User: The target is the polymerase nucleotidyl transferase domain-containing protein from Candidatus Magnetominusculus xianensis.

Target sequence: MATRSNTTSKELLLKIKELQPELKKRFSVRSIGLFGSTATGLSNEQSDVDILVELDEPTFDHYMELKFRLEEALGCDVDLVLKDTLKPRLKPIIEKEVRYG

Starting nanobody: EVQLVESGGGVVQPGGSLRLSCVASRIIVYDHLMAWYRQTPGNQRDWLATIWYNGRTEYADSVKGRFTVSRDNAKNTVYLQMNSLRPEDTALYYCRDTTKNYWGQGTLVTVSS

In silico complex, binder last:
Amino acid sequence: MATRSNTTSKELLLKIKELQPELKKRFSVRSIGLFGSTATGLSNEQSDVDILVELDEPTFDHYMELKFRLEEALGCDVDLVLKDTLKPRLKPIIEKEVRYG
Amino acid sequence: EVQLVESGGGVVQPGGSLRLSCVASRIIVYDHLMAWYRQTPGNQRDWLATIWYNGRTEYADSVKGRFTVSRDNAKNTVYLQMNSLRPEDTALYYCRDTTKNYWGQGTLVTVSS
């Protein structure tokens, strides 16, 4: 795979790790990780970033505020998914590929 | 590109009901996080209801018990059933694909005696 895709994934994970104290405090984030083509190194720079999260308080308000904060910090569109809303069929597939920050 | 077309708005008296529809193209609503918002002049859009990927629904306190969000996979449509309407529900109502951050054009609901 292109080094560029792998480098982007590492950079995104580093930014997410740096944000985690804020995300926990403001949005009740318990865990956060990358999945999809970004996590596997198959994305390009213009692809949306797929992020899987667990929230202690999984309200839509926390979801939307978190999504906006991540897009601001990462500089790209974010497809944000709450883990407990995954369709049962998709859950094991995504959990195998997710890379947590 | 995603297109969302809302319909079903109109004029209704207080206590009445309306059913709004949001027909989507270029996405499958069942696979996206779909939400309803409304906007009054001079204000930001207010969230009303969400139907999550797994079908779980969530409502703003102001509409809980009066509004119901649902979807029909065969028609690729999201609905907002609005009951016990009040004058303060008068607004432009928007459907949103929250996953991809696309909005419809809106449909106007007016509640007046």

Advisor: All structures and binding effects here are computed predictions, not measurements.

User: Numbering each chain sequentially, what happens when the binder takes L to D at position 33, Y to V at 53 and N to F at 54?

Advisor: Computed binding goes down sharply. In the starting design, our baseline, L33 rests against target F60 and Y63, Y53 touches target V81, and N54 hydrogen-bonds to the backbone of target D84 and T85. The candidate has no reliable pose, though a charge beside aromatic rings is plausibly costly.

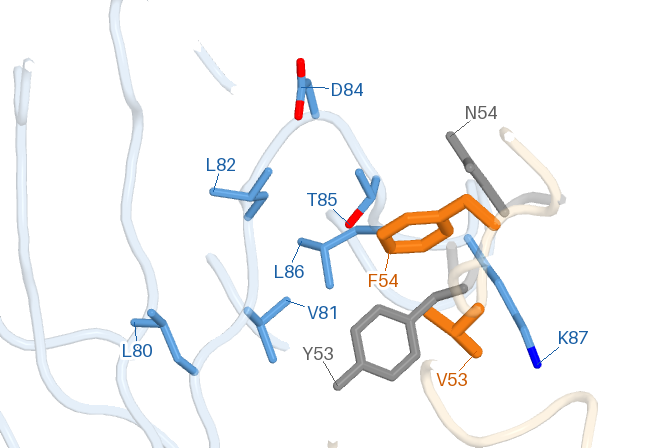
Mutations at 53 and 54, overlaid on the baseline pose near target V81, D84 and T85, with old side chains gray, new ones orange and the target blue. Dashes in these pictures mark polar contacts in a single prediction; a bond that most other predictions lack is treated as absent in the text.

User: What about Y to R at 53, R to T at 56 and K to F at 100?

Advisor: Predicted affinity falls steeply, and the placement becomes uncertain. Phenylalanine cannot keep K100's salt bridges to target D48 and D79, but the changes to Y53 and R56, which grazes target P58, may matter too.

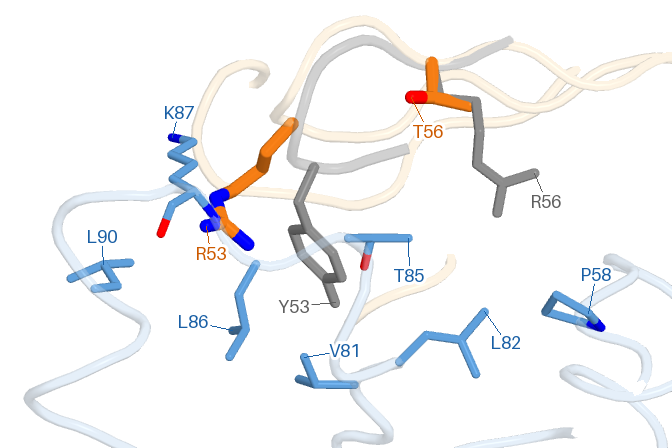
Mutations at 53 and 56, overlaid on the baseline pose near target P58 and V81.

User: And W to F at 52 with N to D at 54?

Advisor: This is expected to be a far weaker binder, without a dependable pose. W52 spans target F60, Y63, L82 and T85, which a smaller ring may cover poorly. Aspartate also lacks asparagine's side-chain hydrogen-bond donor and brings negative charge near target D84.

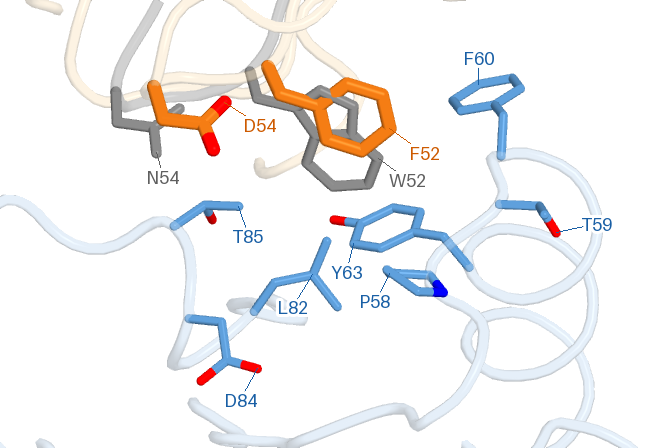
Mutations at 52 and 54 beside target F60, Y63 and D84.

User: How does R to K at 56 with E to K at 58 fare?

Advisor: It underperforms badly in silico and finds no convincing pose. Binder E58 lies against target T59 and F60, accepting a hydrogen bond from the F60 backbone. Lysine's side chain cannot accept that bond, a possible cause.

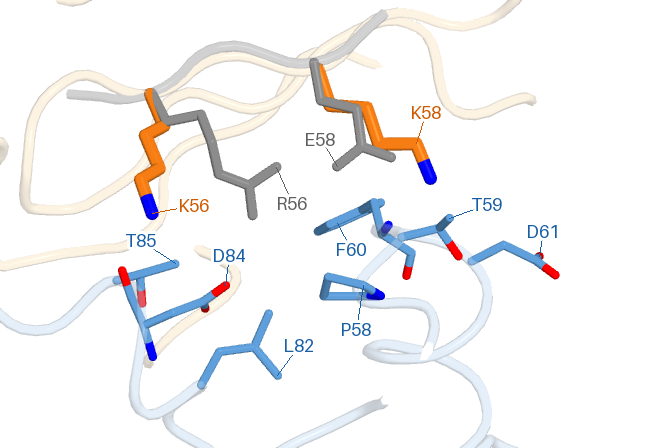
Lysines at 56 and 58, overlaid on the baseline pose near target T59 and F60.

User: Suppose we make Y to L at 30, L to E at 33 and E to K at 58?

Advisor: The candidate is far inferior by the score, with its pose unresolved. It replaces Y30, which leans on target K87, and repeats two suspects: an acid facing target F60 and Y63, and lysine at 58.

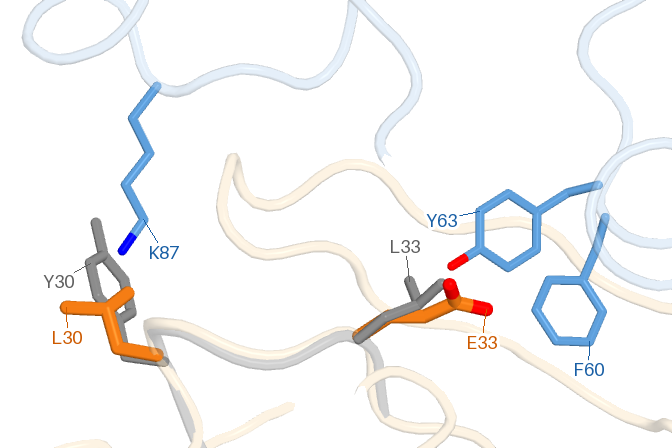
Mutations at 30 and 33, overlaid on the baseline pose near target F60, Y63 and K87.

User: What of Y to H at 30, T to A at 98 and T to Y at 99?

Advisor: Predicted affinity rises, making this the baseline. In CDR3, T99 only skims the target, whereas Y99 lies along the strand at target D79, L80 and V81 and makes a backbone hydrogen bond to target K67. That added coverage may help, though no mutation is isolated. A98 keeps contact with target F60 and M64, while H30 only brushes target K87. Elsewhere, binder A35 gains target F60, Y53 leaves target V81, and N54 loses its backbone bond to target T85.

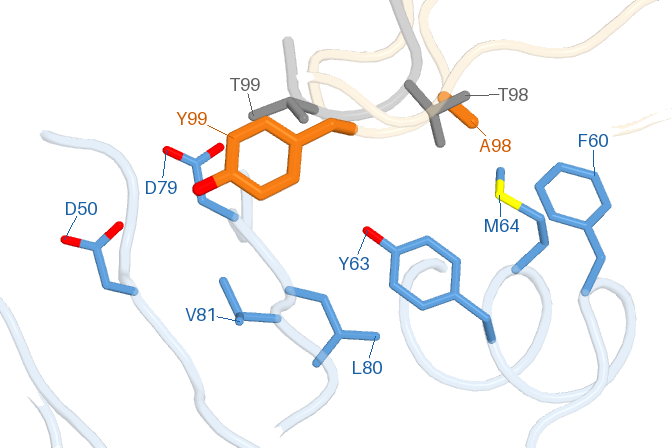
Mutations at 98 and 99 beside target F60, M64 and D79 to V81.

User: Now R to I at 56, E to G at 58 and R to Y at 96?

Advisor: Computed binding goes down. The baseline's R56 and E58 hydrogen-bond to the backbone of target P58 and F60 respectively, and neither replacement holds a lasting contact. Y96 sits more fully against target M64 than arginine does, apparently without compensating.

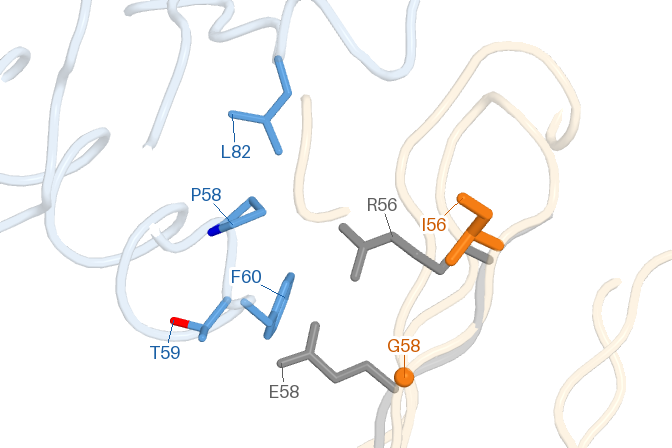
Mutations at 56 and 58 beside target P58, T59 and F60.

User: How about T to V at 50, Y to F at 53 and K to M at 100?

Advisor: Predicted affinity is about unchanged, so the baseline stays. V50 still meets target F60 and F53 still meets target T85, suggesting neither hydroxyl is essential here. M100 gives up the salt bridges to target D48 and D79, so those also seem dispensable in this combination.

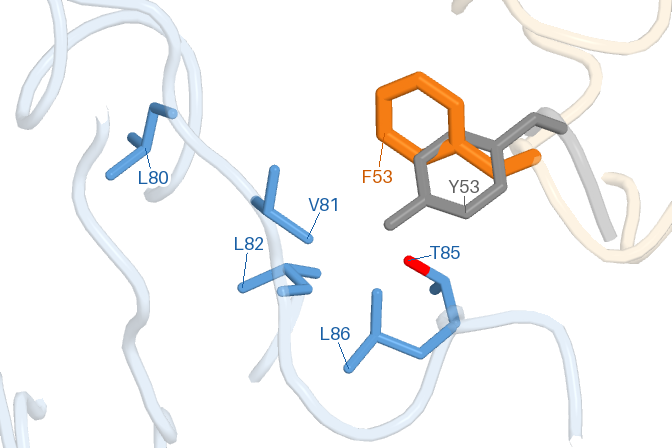
Y to F at 53 beside target L82, T85 and L86.

User: And Y to L at 53, N to Y at 54 and R to T at 56?

Advisor: This underperforms heavily in silico, and no trustworthy pose emerges. Y53 and N54 both rest on target T85, while R56 bonds to the target P58 backbone. Tyrosine may crowd position 54, and threonine is probably too short to substitute for arginine.

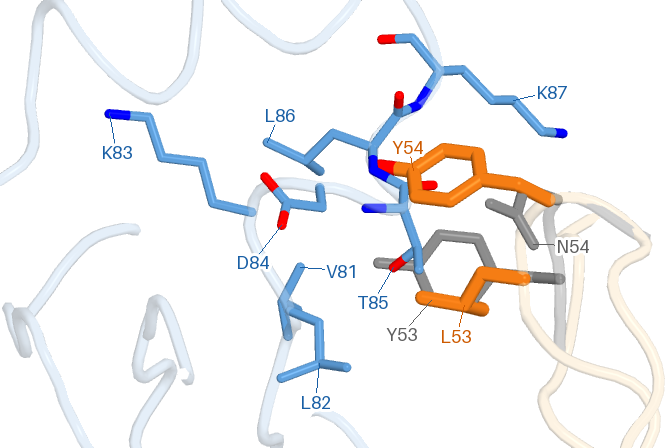
Mutations at 53 and 54, overlaid on the baseline pose near target D84 and T85.

User: What about Y to G at 53, N to S at 54 and R to N at 56?

Advisor: Computed binding drops a long way, leaving the pose undetermined. All these CDR2 side chains shrink, perhaps withdrawing support from target T85 and P58.

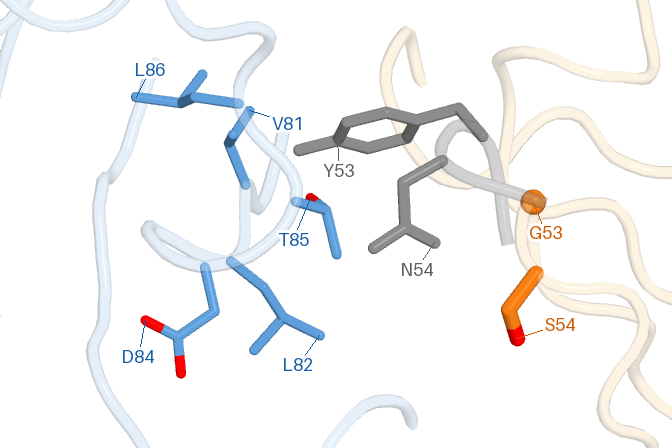
Mutations at 53 and 54 beside target L82, D84 and T85.

User: Then L to K at 33 with Y to I at 53?

Advisor: A much weaker binder is expected, with no credible pose. Isoleucine replaces the ring on target T85, and lysine replaces the leucine on target F60 and Y63. That aromatic patch may dislike either charge, although position 33 never changes alone.

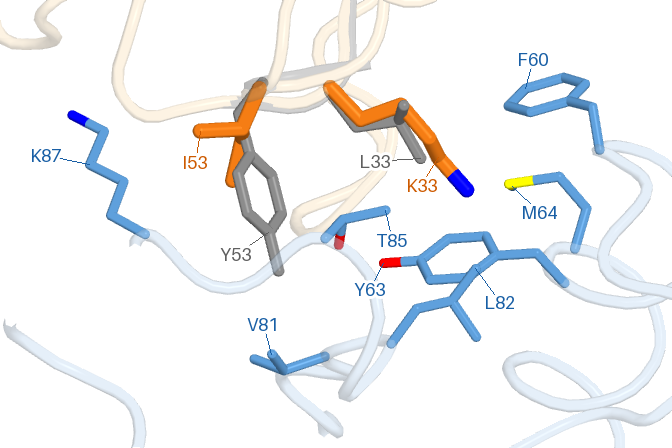
Mutations at 33 and 53, overlaid on the baseline pose near target F60, Y63 and T85.

User: What comes of L to N at 33, E to D at 58 and R to Y at 96?

Advisor: It outperforms the baseline in silico and replaces it. N33 trades leucine's packing for a hydrogen bond to target Y63, suggesting that uncharged polarity suits this spot. Y96 settles on target M64 as binder A98 leaves it, and Y53 now reaches target L86, K87 and L90. D58 loses glutamate's contacts, so those are not indispensable. Y96 also appears in an earlier unsuccessful candidate, and the credit remains shared.

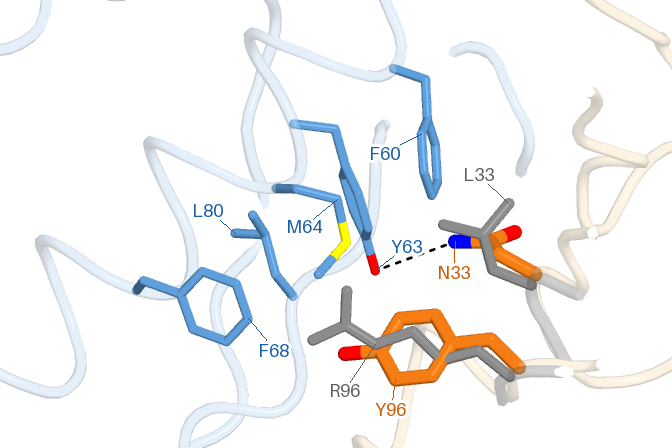
Mutations at 33 and 96 beside target F60, Y63 and M64.

User: How do N to S at 33, Y to L at 53 and Y to V at 99 compare?

Advisor: They score about level, and the baseline stands. S33 loses the hydrogen bond to target Y63, and L53 meets target T85 instead of L86, K87 and L90. V99 keeps target D79 and the backbone bond to target K67 but loses target L80. The contacts don't explain why these losses cost so little.

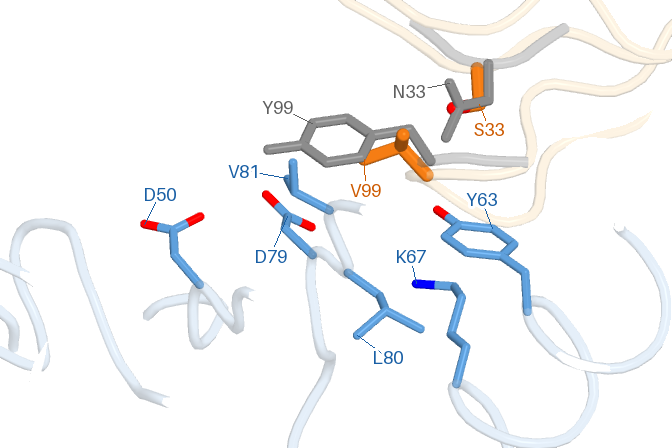
Mutations at 33 and 99 beside target Y63, K67 and D79.

User: And Y to F at 53 with Y to T at 96?

Advisor: Predicted affinity falls drastically, with no secure pose. The baseline tyrosines touch target L86, K87 and L90 from 53, and target M64 from 96. Phenylalanine at 53 is tolerated earlier, which casts suspicion on the small, polar T96, but the surroundings differ.

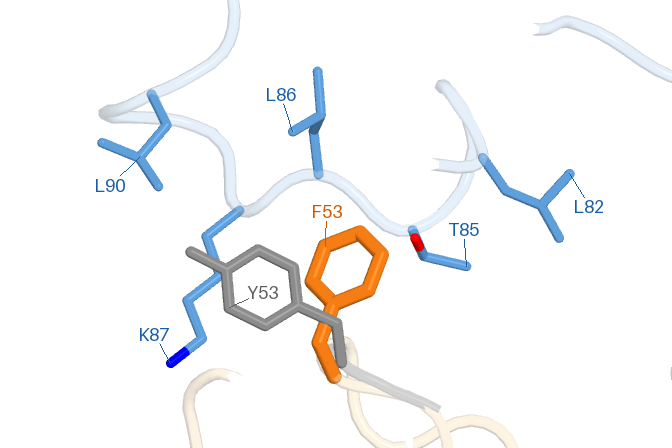
Y to F at 53, overlaid on the baseline pose near target L86, K87 and L90.

User: What about Y to Q at 53 with Y to L at 96?

Advisor: This is superior by the score and becomes the baseline. Q53 stays against target L86 and K87, gives up target L90 and adds a hydrogen bond to the K87 backbone. A flexible amide plausibly suits that loop. L96 touches target M64 only lightly, so close packing there seems optional, and its own contribution is unclear.

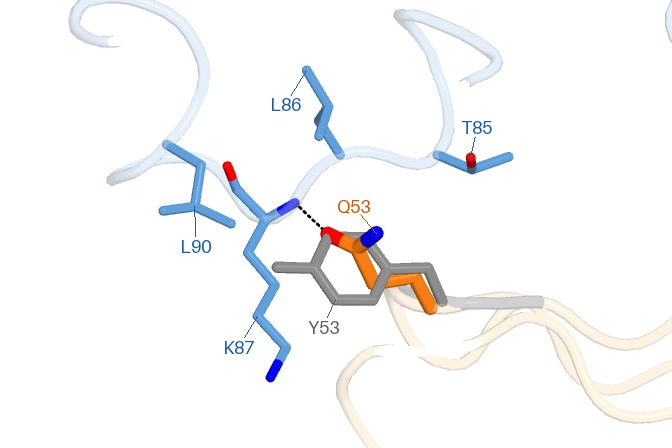
Y to Q at 53 beside target L86, K87 and L90.

User: And H to Y at 30 with N to H at 101?

Advisor: Computed binding holds roughly steady, so neither is kept. Both residues at 30 bond to target K87 through their backbone, and both at 101 rest on target F68, consistent with little change.

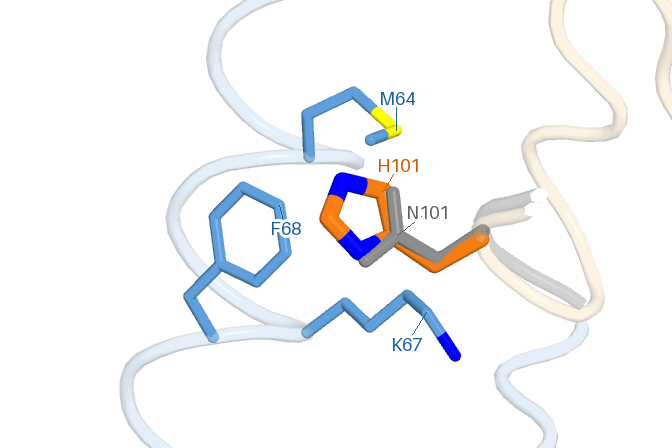
N to H at 101 beside target M64, K67 and F68.

User: Which design comes out best overall?

Advisor: The one carrying H30, N33, Q53, D58, L96, A98 and Y99. It has a confidently modelled interface and is expected to be a much stronger binder than the start.

Final sequence: EVQLVESGGGVVQPGGSLRLSCVASRIIVHDHNMAWYRQTPGNQRDWLATIWQNGRTDYADSVKGRFTVSRDNAKNTVYLQMNSLRPEDTALYYCLDAYKNYWGQGTLVTVSS

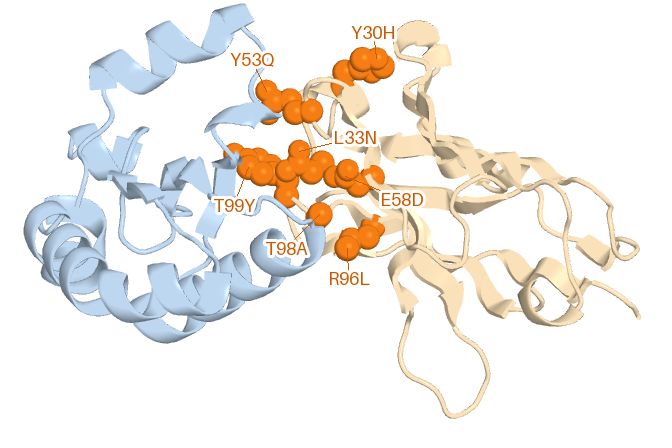
The final complex, with the target pale blue, the binder pale orange and mutated side chains as orange spheres.

User: What does this target want from a binder?

Advisor: The predictions favor enclosing target F60 with the binder's aromatic Y37, W47 and W52 and small A35, T50 and A98. Beside it, they favor an uncharged residue at binder 33, with asparagine bonding to target Y63.

Along target D84 to K87, they favor hydrogen-bonding amides at binder 53 and 54, plus D31's salt bridge to K87. Binder R56 reaches the target P58 backbone. In CDR3, Y99 covers target D79 to V81 and K100 pairs with target D48 and D79, though valine and methionine, respectively, are tolerated in combinations.

The predictions disfavor charge at binder 33, lysine at 58, and replacing W52, N54 or R56, and possibly threonine at 96. Each warning rests on mutations made together, so none is established individually.